Client: My target is a histidine kinase/HSP90-like ATPase domain-containing protein from Actinomycetota: MTRSRRRRSSPVDPMVNVELQIPARSPYVGVVRLALSSLARTAGMDEEALDDLKIAVSEACANAVLAGEEAGSDEAITVHWIEDGERLMVDIADPSGSPPDPDAAELDTGGFSSRLVMSRALLETLVDSCEIESVPTGGIRTRLVVNRPAG

My starting design is a 94-residue minibinder: MSKEELLNLSREELVEALRERLKEFDEKGDGVKDFQITFEMEISENSPELIEALIKYVRKLAEENGLEVEVELETNDEGPRIQLYITLSEEEEE

Modelled complex:
């Protein structure tokens, strides 16, 4: 407590990197929520942001389960939790999913394409940013980002 | 009577509807046969509590679905990683 050091340099690699792989079935989405709740509390996330993040991740996982059902696939969902300085990131790998496509959604009234476009819009309201990219081996990866506000 | 209440309610209505949809989603599923949940993390002060909570949660889920659970935890005194493998299987009796 009485050390004279008042300022410290940033460490080079102070990263939290957690990986979770679950069956693409609705009962196991609770495992993701449990892990994220614990990790987020440890990271000091407030309750409203945590609630929003849990909903966003649950929706992304639900889309992955539904995509697997549509494809007749039992491939697992992979979730990564990454802390990087003042940012928190959750990556959800959905091996059966397709990127949202507004043109396809216009042709598919009430279908899965329309659901994905609406889901993307919802995720954007719950977290600071949402990126959805195709994966070379098939499927998509959704990245949800929560920044820590200064104010 | 206020437009501001309707505007706020529309966002809150959307979130609430989403919560209800996800609750129904959670309630409809059954357990999975012969699957392995994997969890990897770098060692931290909170790793033991998180791992214990995950194991406890999966054991309860397996019990509710009539599944057997095997847990393998790999740690290394020199390594910064913990690897947790939770295997769920249906036990055949008779």
């Amino acid at each position: 407590m009485t050390r004279s050091r008042r300022r410290r340099s940033s460490p080079v690699d102070p990263m939290v990197n957690v990986e979770l792989q679950i069956p693409a079935r609705s009962p196991y989405v609770g495992v993701v929520r449990l892990a994220l709740s614990s990790l987020a509390r440890t990271a000091g996330m407030d309750e409203e942001a945590l609630d929003d993040l849990k909903i966003a991740v649950s929706e992304a996982c639900a889309n992955a389960v539904l995509a697997g059902e549509e494809a007749g696939s039992d491939e697992a969902i992979t979730v990564h939790w990454i802390e990087d300085g003042e940012r928190l990131m959750v990556d959800i790998a959905d091996p059966s999913g397709s990127p949202p496509d507004p043109d396809a959604a216009e042709l598919d009234t009430g279908g899965f394409s329309s659901r994905l476009v609406m889901s993307r819009a919802l995720l954007e309201t719950l977290v600071d940013s949402c990126e959805i990219e195709s994966v070379p081996t098939g499927g998509i990866r959704t990245r949800l980002v929560v920044n820590r506000p200064a104010g | 009577m206020s437009k501001e209440e309707l505007l706020n309610l529309s966002r809150e209505e959307l979130v609430e509807a989403l919560r209800e949809r996800l609750k129904e989603f959670d309630e409809k599923g059954d357990g999975v046969k012969d699957f392995q949940i994997t969890f990897e993390m770098e060692i931290s002060e909170n790793s033991p509590e998180l791992i214990e909570a995950l194991i406890k949660y999966v054991r309860k889920l397996a019990e509710e679905n009539g599944l057997e659970v095997e847990v393998e935890l790999e740690t290394n005194d020199e390594g910064p990683r913990i690897q947790l493998y939770i295997t769920l299987s249906e036990e055949e009796e008779e």

How does it sit?

Consultant: The structures and outcomes here are all computed, with nothing measured. The binder's second helix lies along the target's Ile55, Glu59 and Leu122. Its first strand pairs with target Glu19 and Gln21, the loop between them meets target Tyr28, and its third helix covers the target helix bearing Val31 and Leu34.

Client: The first mutant has L18A and V32L. Binder Leu18 touches target Ile55, Glu59 and Leu122, and Val32 touches target Pro23, Arg25 and Tyr28. Does the pair raise, lower or preserve binding?

Consultant: It is predicted to preserve it, so the baseline stays. Ala18 keeps only Leu122, while Leu32 rests on target Pro27 and Tyr28. The changes may offset each other, or both may matter little.

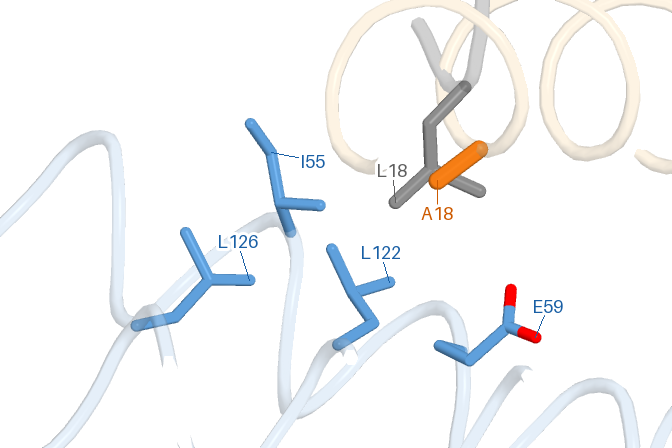
L18A beside target Ile55, Glu59, Leu122 and Leu126, with the old side chain gray, the new one orange and target residues blue. Here and below, any dashes link polar atoms that lie close in one sampled model; the discussion ignores those that don't recur across predictions.

Client: Binder Glu40 pairs through its backbone with target Glu19, bringing like charges close. What is the impact of E40D?

Consultant: Predicted binding strength is essentially unaffected, and the baseline stands. Aspartate keeps both the backbone bond and the charge, which probably explains it.

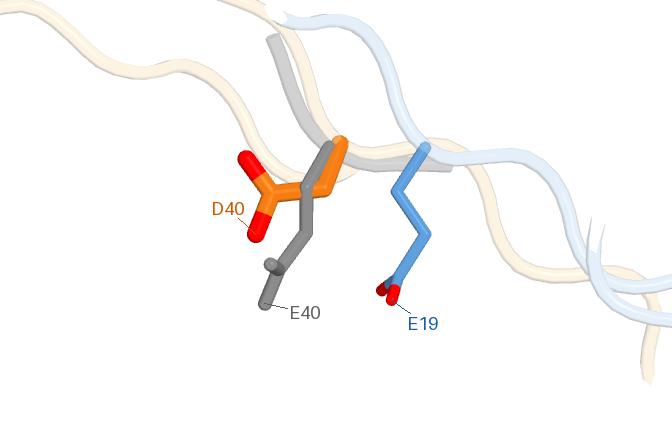
E40D beside target Glu19.

Client: Next, L18A returns with K28R, F35Y and T38Q. Binder Lys28 grazes target Ser26, Phe35 touches target Ile22, Pro23 and Ala76, and Thr38 pairs with target Gln21. Is this likely to strengthen binding?

Consultant: Yes, by prediction, and it becomes the baseline. Arg28 forms a salt bridge with target Glu69, Tyr35 hydrogen-bonds to target Arg25, and Gln38 adds packing against Gln21. Ala18 again touches only Leu122. The new polar links plausibly help, but no mutation can take sole credit.

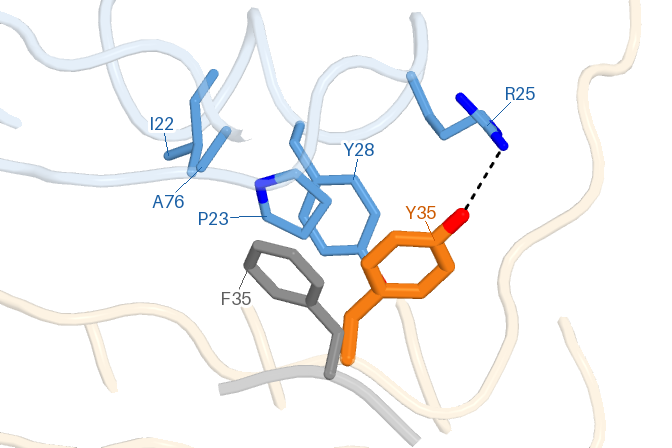
F35Y among target Ile22, Pro23, Arg25, Tyr28 and Ala76.

Client: In this baseline, binder Val32 touches target Pro27 and Tyr28. Does V32L alone raise, lower or preserve binding?

Consultant: It raises predicted binding and is carried forward. Leu32 keeps both contacts and restores a backbone hydrogen bond to Tyr28, while binder Gly31 bonds to target Arg25. Leucine may seat the loop better, although the first mutant suggests that the benefit depends on its surroundings.

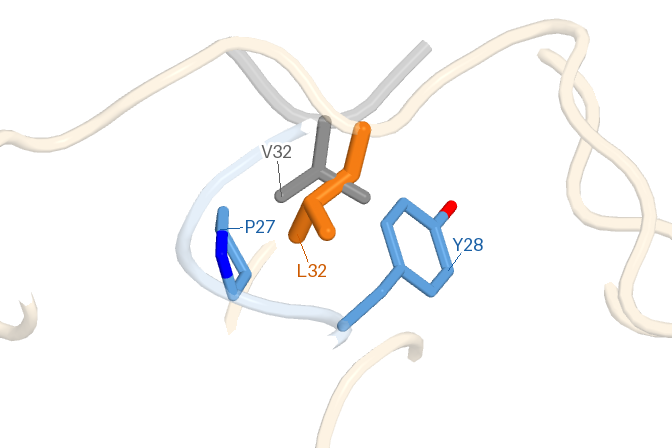
V32L beside target Pro27 and Tyr28.

Client: Now L6Q, R11K, F39Y and L50A. Binder Leu6 touches target Met118, Arg11 meets target Asp52 and Thr125, Phe39 covers target Val18 and Leu20, and Leu50 touches target Leu39. What is the impact?

Consultant: Predicted binding strength decreases sharply. Lys11 and Tyr39 keep their partners, but Gln6 loses steady contact and Ala50 hardly reaches Leu39. Lost hydrophobic packing may contribute, though the four mutations cannot be separated here.

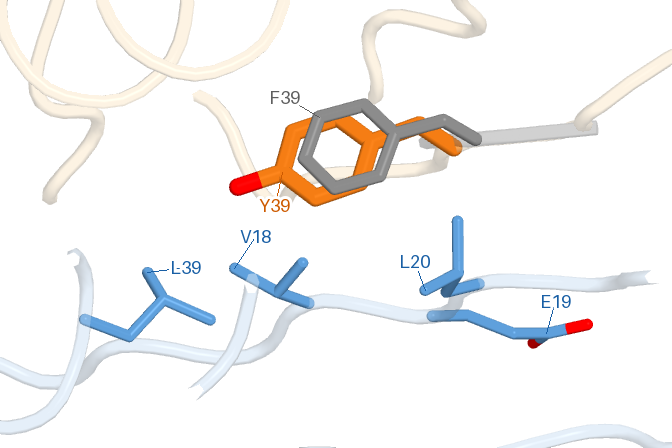
F39Y near target Val18, Glu19, Leu20 and Leu39.

Client: Binder Gln36 brushes target Gln21 and Pro23, and Tyr57 lies over target Gly30, Val31 and Leu34. Is Q36T with Y57E likely to strengthen binding?

Consultant: No, it is predicted to weaken it greatly. Thr36 remains marginal, and Glu57 keeps only Leu34. Putting a charge where a ring covered a nonpolar patch is the likelier cause.

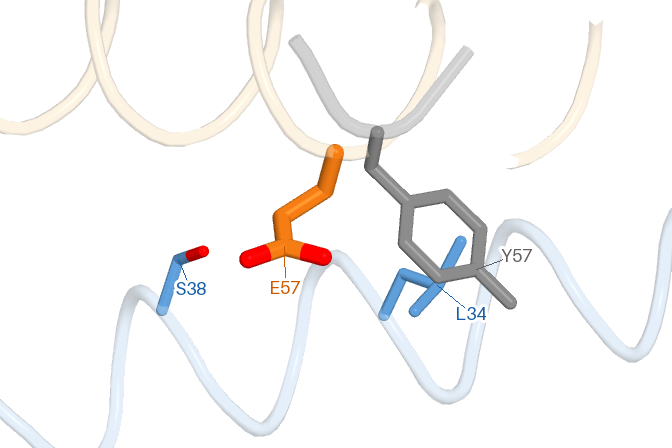
Y57E near target Leu34 and Ser38, with the old binder laid onto the new pose.

Client: Take D26E, D30Y, L54I and L88F. Binder Asp26 pairs with target Arg33. Asp30 hydrogen-bonds to target Ser26 and touches Pro27, near Glu69. Leu54 skims target Val31, Leu34 and Ala35, and Leu88 touches target Tyr28. Do these raise, lower or preserve binding?

Consultant: They lower predicted binding substantially. Glu26 and Phe88 keep their partners, and Ile54 only grazes Leu34. Tyr30 gains packing and a bond to Glu69 but gives up the Ser26 hydrogen bonds. Those may anchor the loop, though any of the four could be responsible.

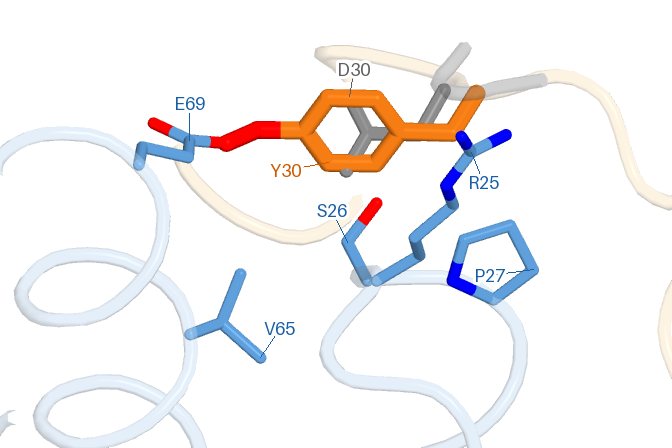
D30Y among target Arg25, Ser26, Pro27, Val65 and Glu69.

Client: Binder Arg19 rests on target Ile55, and Leu32 on target Pro27 and Tyr28. What is the impact of R19K with L32S?

Consultant: Predicted binding strength drops steeply. Lys19 scarcely reaches Ile55, and Ser32 has no steady contact. Serine is probably too small and polar for that ring-lined spot, but the lysine may share the blame.

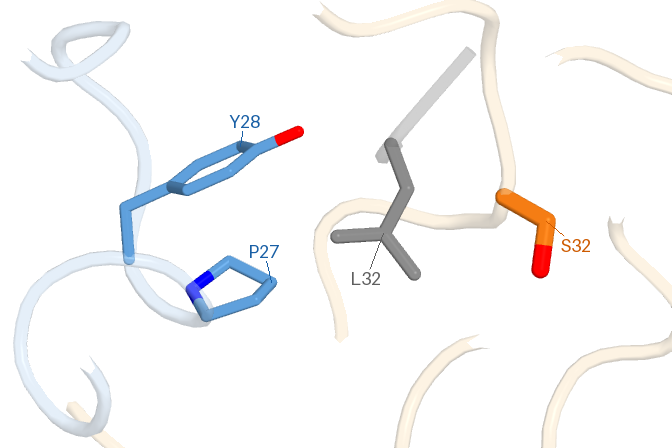
L32S beside target Pro27 and Tyr28.

Client: Is D30Y with R81A likely to strengthen binding? Binder Asp30 holds target Ser26, and Arg81 bonds to the backbone of target Asn17.

Consultant: No, the prediction is weaker binding, so the baseline stays. Tyr30 bonds only to target Glu69, and Ala81 loses contact. One new hydrogen bond apparently cannot replace those given up.

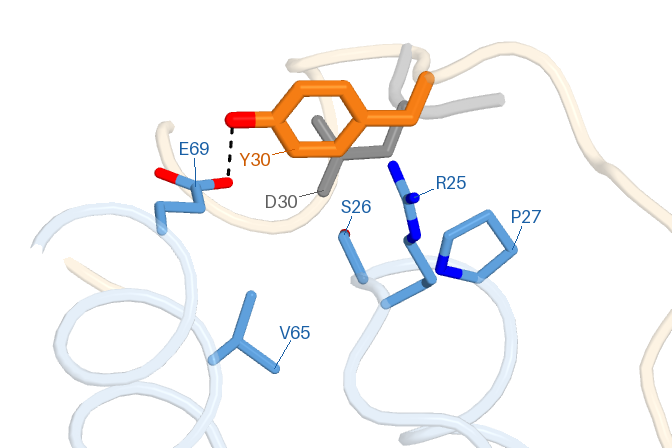
D30Y near target Arg25, Ser26, Pro27, Val65 and Glu69.

Client: Binder Phe39 covers target Val18 and Leu20, while Leu54 lightly meets target Val31, Leu34 and Ala35. Does F39V with L54R raise, lower or preserve binding?

Consultant: It lowers predicted binding severely. No reliable arrangement of the complex emerges, so new contacts are unknown. Arginine may put a bulky charge into a hydrophobic seam, and valine may leave a gap.

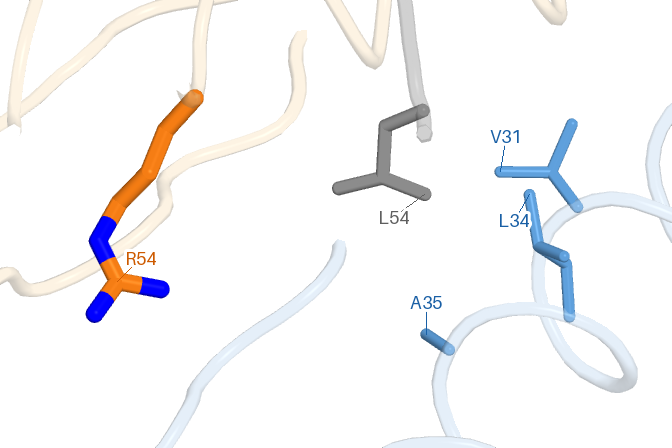
L54R near target Val31, Leu34 and Ala35, with the mutant laid onto the baseline's pose.

Client: Binder Lys3 has no steady contact. Arg21 forms a salt bridge with target Glu59 and touches target Arg115 and Met118. What is the impact of K3N with R21I?

Consultant: Predicted binding strength decreases greatly, and the binder's placement is again uncertain. Isoleucine cannot make the salt bridge, so R21I is the stronger suspect, although it is not isolated.

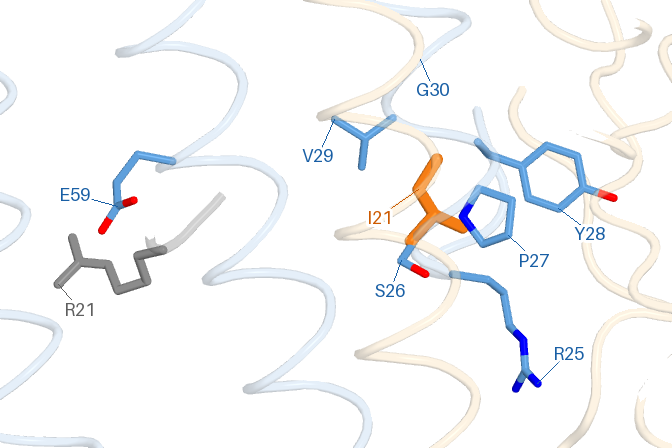
R21I with target Glu59 and the stretch from Arg25 to Gly30, the mutant laid onto the baseline's pose.

Client: Binder Tyr35 touches target Pro23, Arg25, Tyr28 and Asp74, hydrogen-bonding to Arg25 and Asp74. Glu40 still faces target Glu19. Is Y35W with E40Q likely to strengthen binding?

Consultant: No, it is expected to weaken it, and neither is kept. Gln40 replaces charge repulsion with a hydrogen bond to Glu19, but Trp35 loses both hydrogen bonds and touches only Pro23 and Asp74. Losing tyrosine's hydroxyl and fit may outweigh that gain.

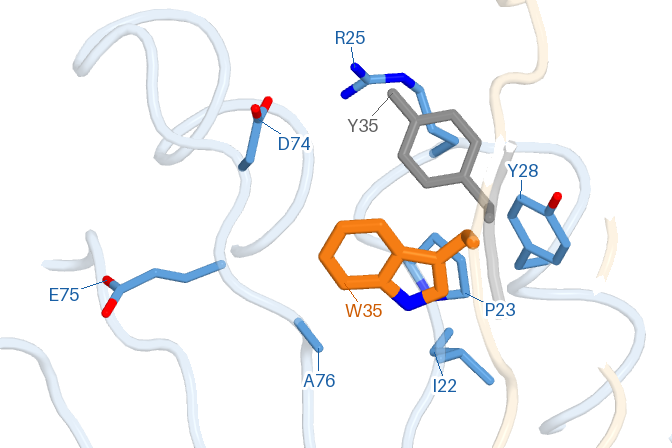
Y35W among target Ile22, Pro23, Arg25, Tyr28, Asp74, Glu75 and Ala76.

Client: Binder Arg11 makes a salt bridge with target Asp52 and rests on target Thr125. Does R11K alone raise, lower or preserve binding?

Consultant: It lowers predicted binding sharply. Lysine keeps both contacts, and binder Gln38 merely loses its packing on target Gln21, so contacts do not explain the size. Arginine's broad guanidinium group may matter. This mutation could also account for the earlier loss involving R11K.

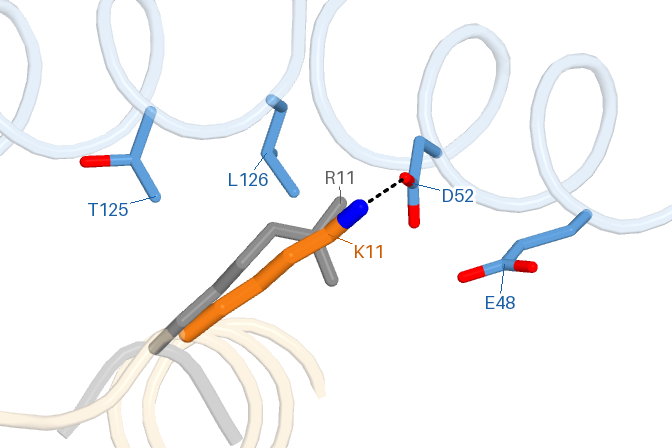
R11K near target Glu48, Asp52, Thr125 and Leu126.

Client: What is the impact of R11H with E42L? Binder Arg11 has those same partners, and Glu42 just brushes target Asn17.

Consultant: Predicted binding strength falls a long way. Leu42 settles against Asn17, while His11 keeps Thr125 but loses the Asp52 bridge. Together with the lysine result, this suggests a need for arginine itself, beyond positive charge.

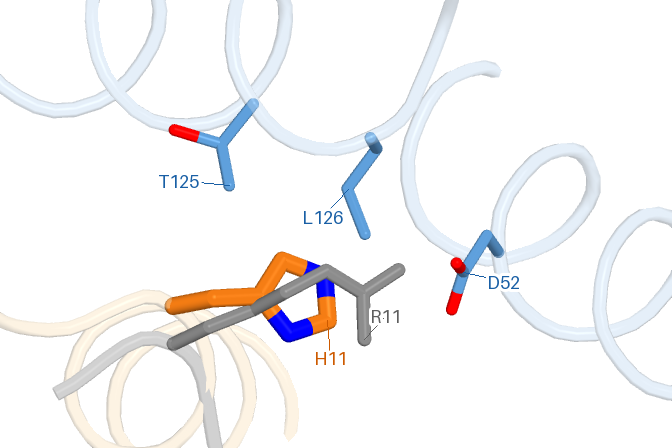
R11H near target Asp52, Thr125 and Leu126.

Client: Binder Phe39 touches target Val18 and Leu20, and binder Leu50 touches target Leu39. Is F39L with L50F likely to strengthen binding?

Consultant: Yes, it is predicted to, and this is the new baseline. Binder Leu39 keeps only Leu20, but Phe50 spans target Val18, Ala35, Ser38 and Leu39. The smaller residue may make room for a ring that links the target's strand and helix, so the two may work together.

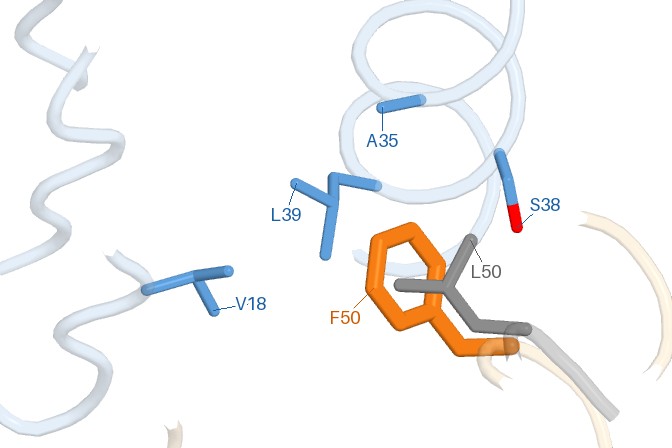
L50F among target Val18, Ala35, Ser38 and Leu39.

Client: Binder Asp30 bonds to target Ser26 and touches Arg25 and Pro27, while Ser44 has no steady contact. Does D30Y with S44K raise, lower or preserve binding?

Consultant: It lowers predicted binding, so neither is kept. Tyr30 touches only target Glu69, Lys44 grazes target Val16, and binder Gly31 loses its bond to Arg25. Every mutant with D30Y loses the Ser26 bonds and fares worse, which implicates it, though it never appears alone.

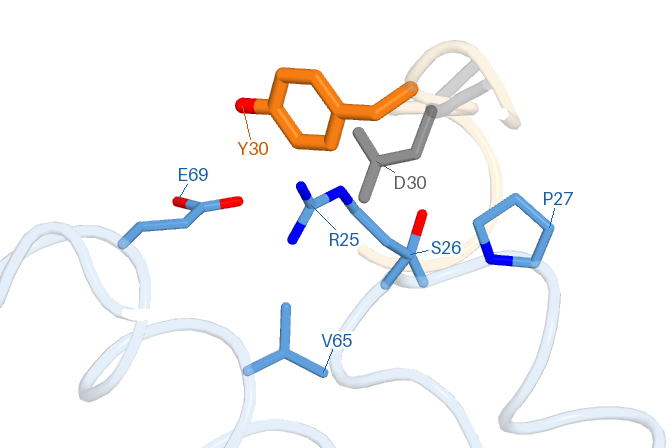
D30Y beside target Arg25, Ser26, Pro27, Val65 and Glu69.

Client: Which design is best overall?

Consultant: The one carrying L18A, K28R, V32L, F35Y, T38Q, F39L and L50F. It has a confidently modelled interface and is predicted to bind far better than the start.

Its sequence is: MSKEELLNLSREELVEAARERLKEFDERGDGLKDYQIQLEMEISENSPEFIEALIKYVRKLAEENGLEVEVELETNDEGPRIQLYITLSEEEEE

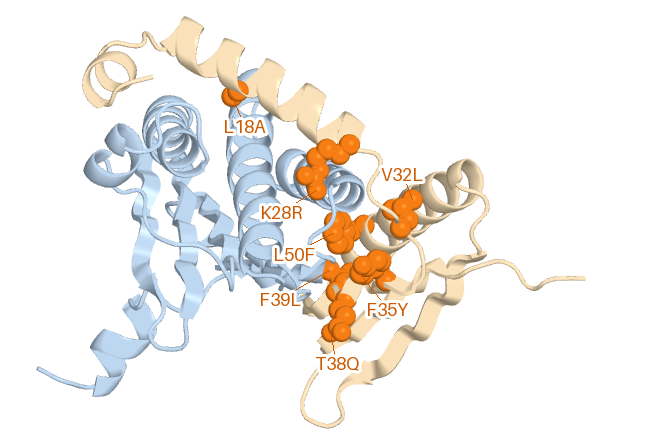
The final complex, with the target pale blue, the binder pale orange and side chains that differ from the start as orange spheres.

Client: What does this target want from a binder?

Consultant: Along the binder's second helix, the predictions favor arginines at 11, 21 and 28, facing target Asp52, Glu59 and Glu69, with the firmest evidence at 11. Alanine suffices at 18. In the loop, they favor Asp30 bonding to target Ser26 and Leu32 against target Pro27 and Tyr28. On the strand, they favor Tyr35 beside target Arg25 and backbone pairing at 38 and 40, where position 40 accepts either acid.

The target's nonpolar surface from Val18 to Val31 and Leu34 appears best covered by binder Leu39 with Phe50, plus Tyr57. The predictions discourage replacing Arg11, even with lysine, and, less certainly because the mutations come in groups, charges at 54 or 57, serine at 32, isoleucine at 21, tyrosine at 30 and tryptophan at 35.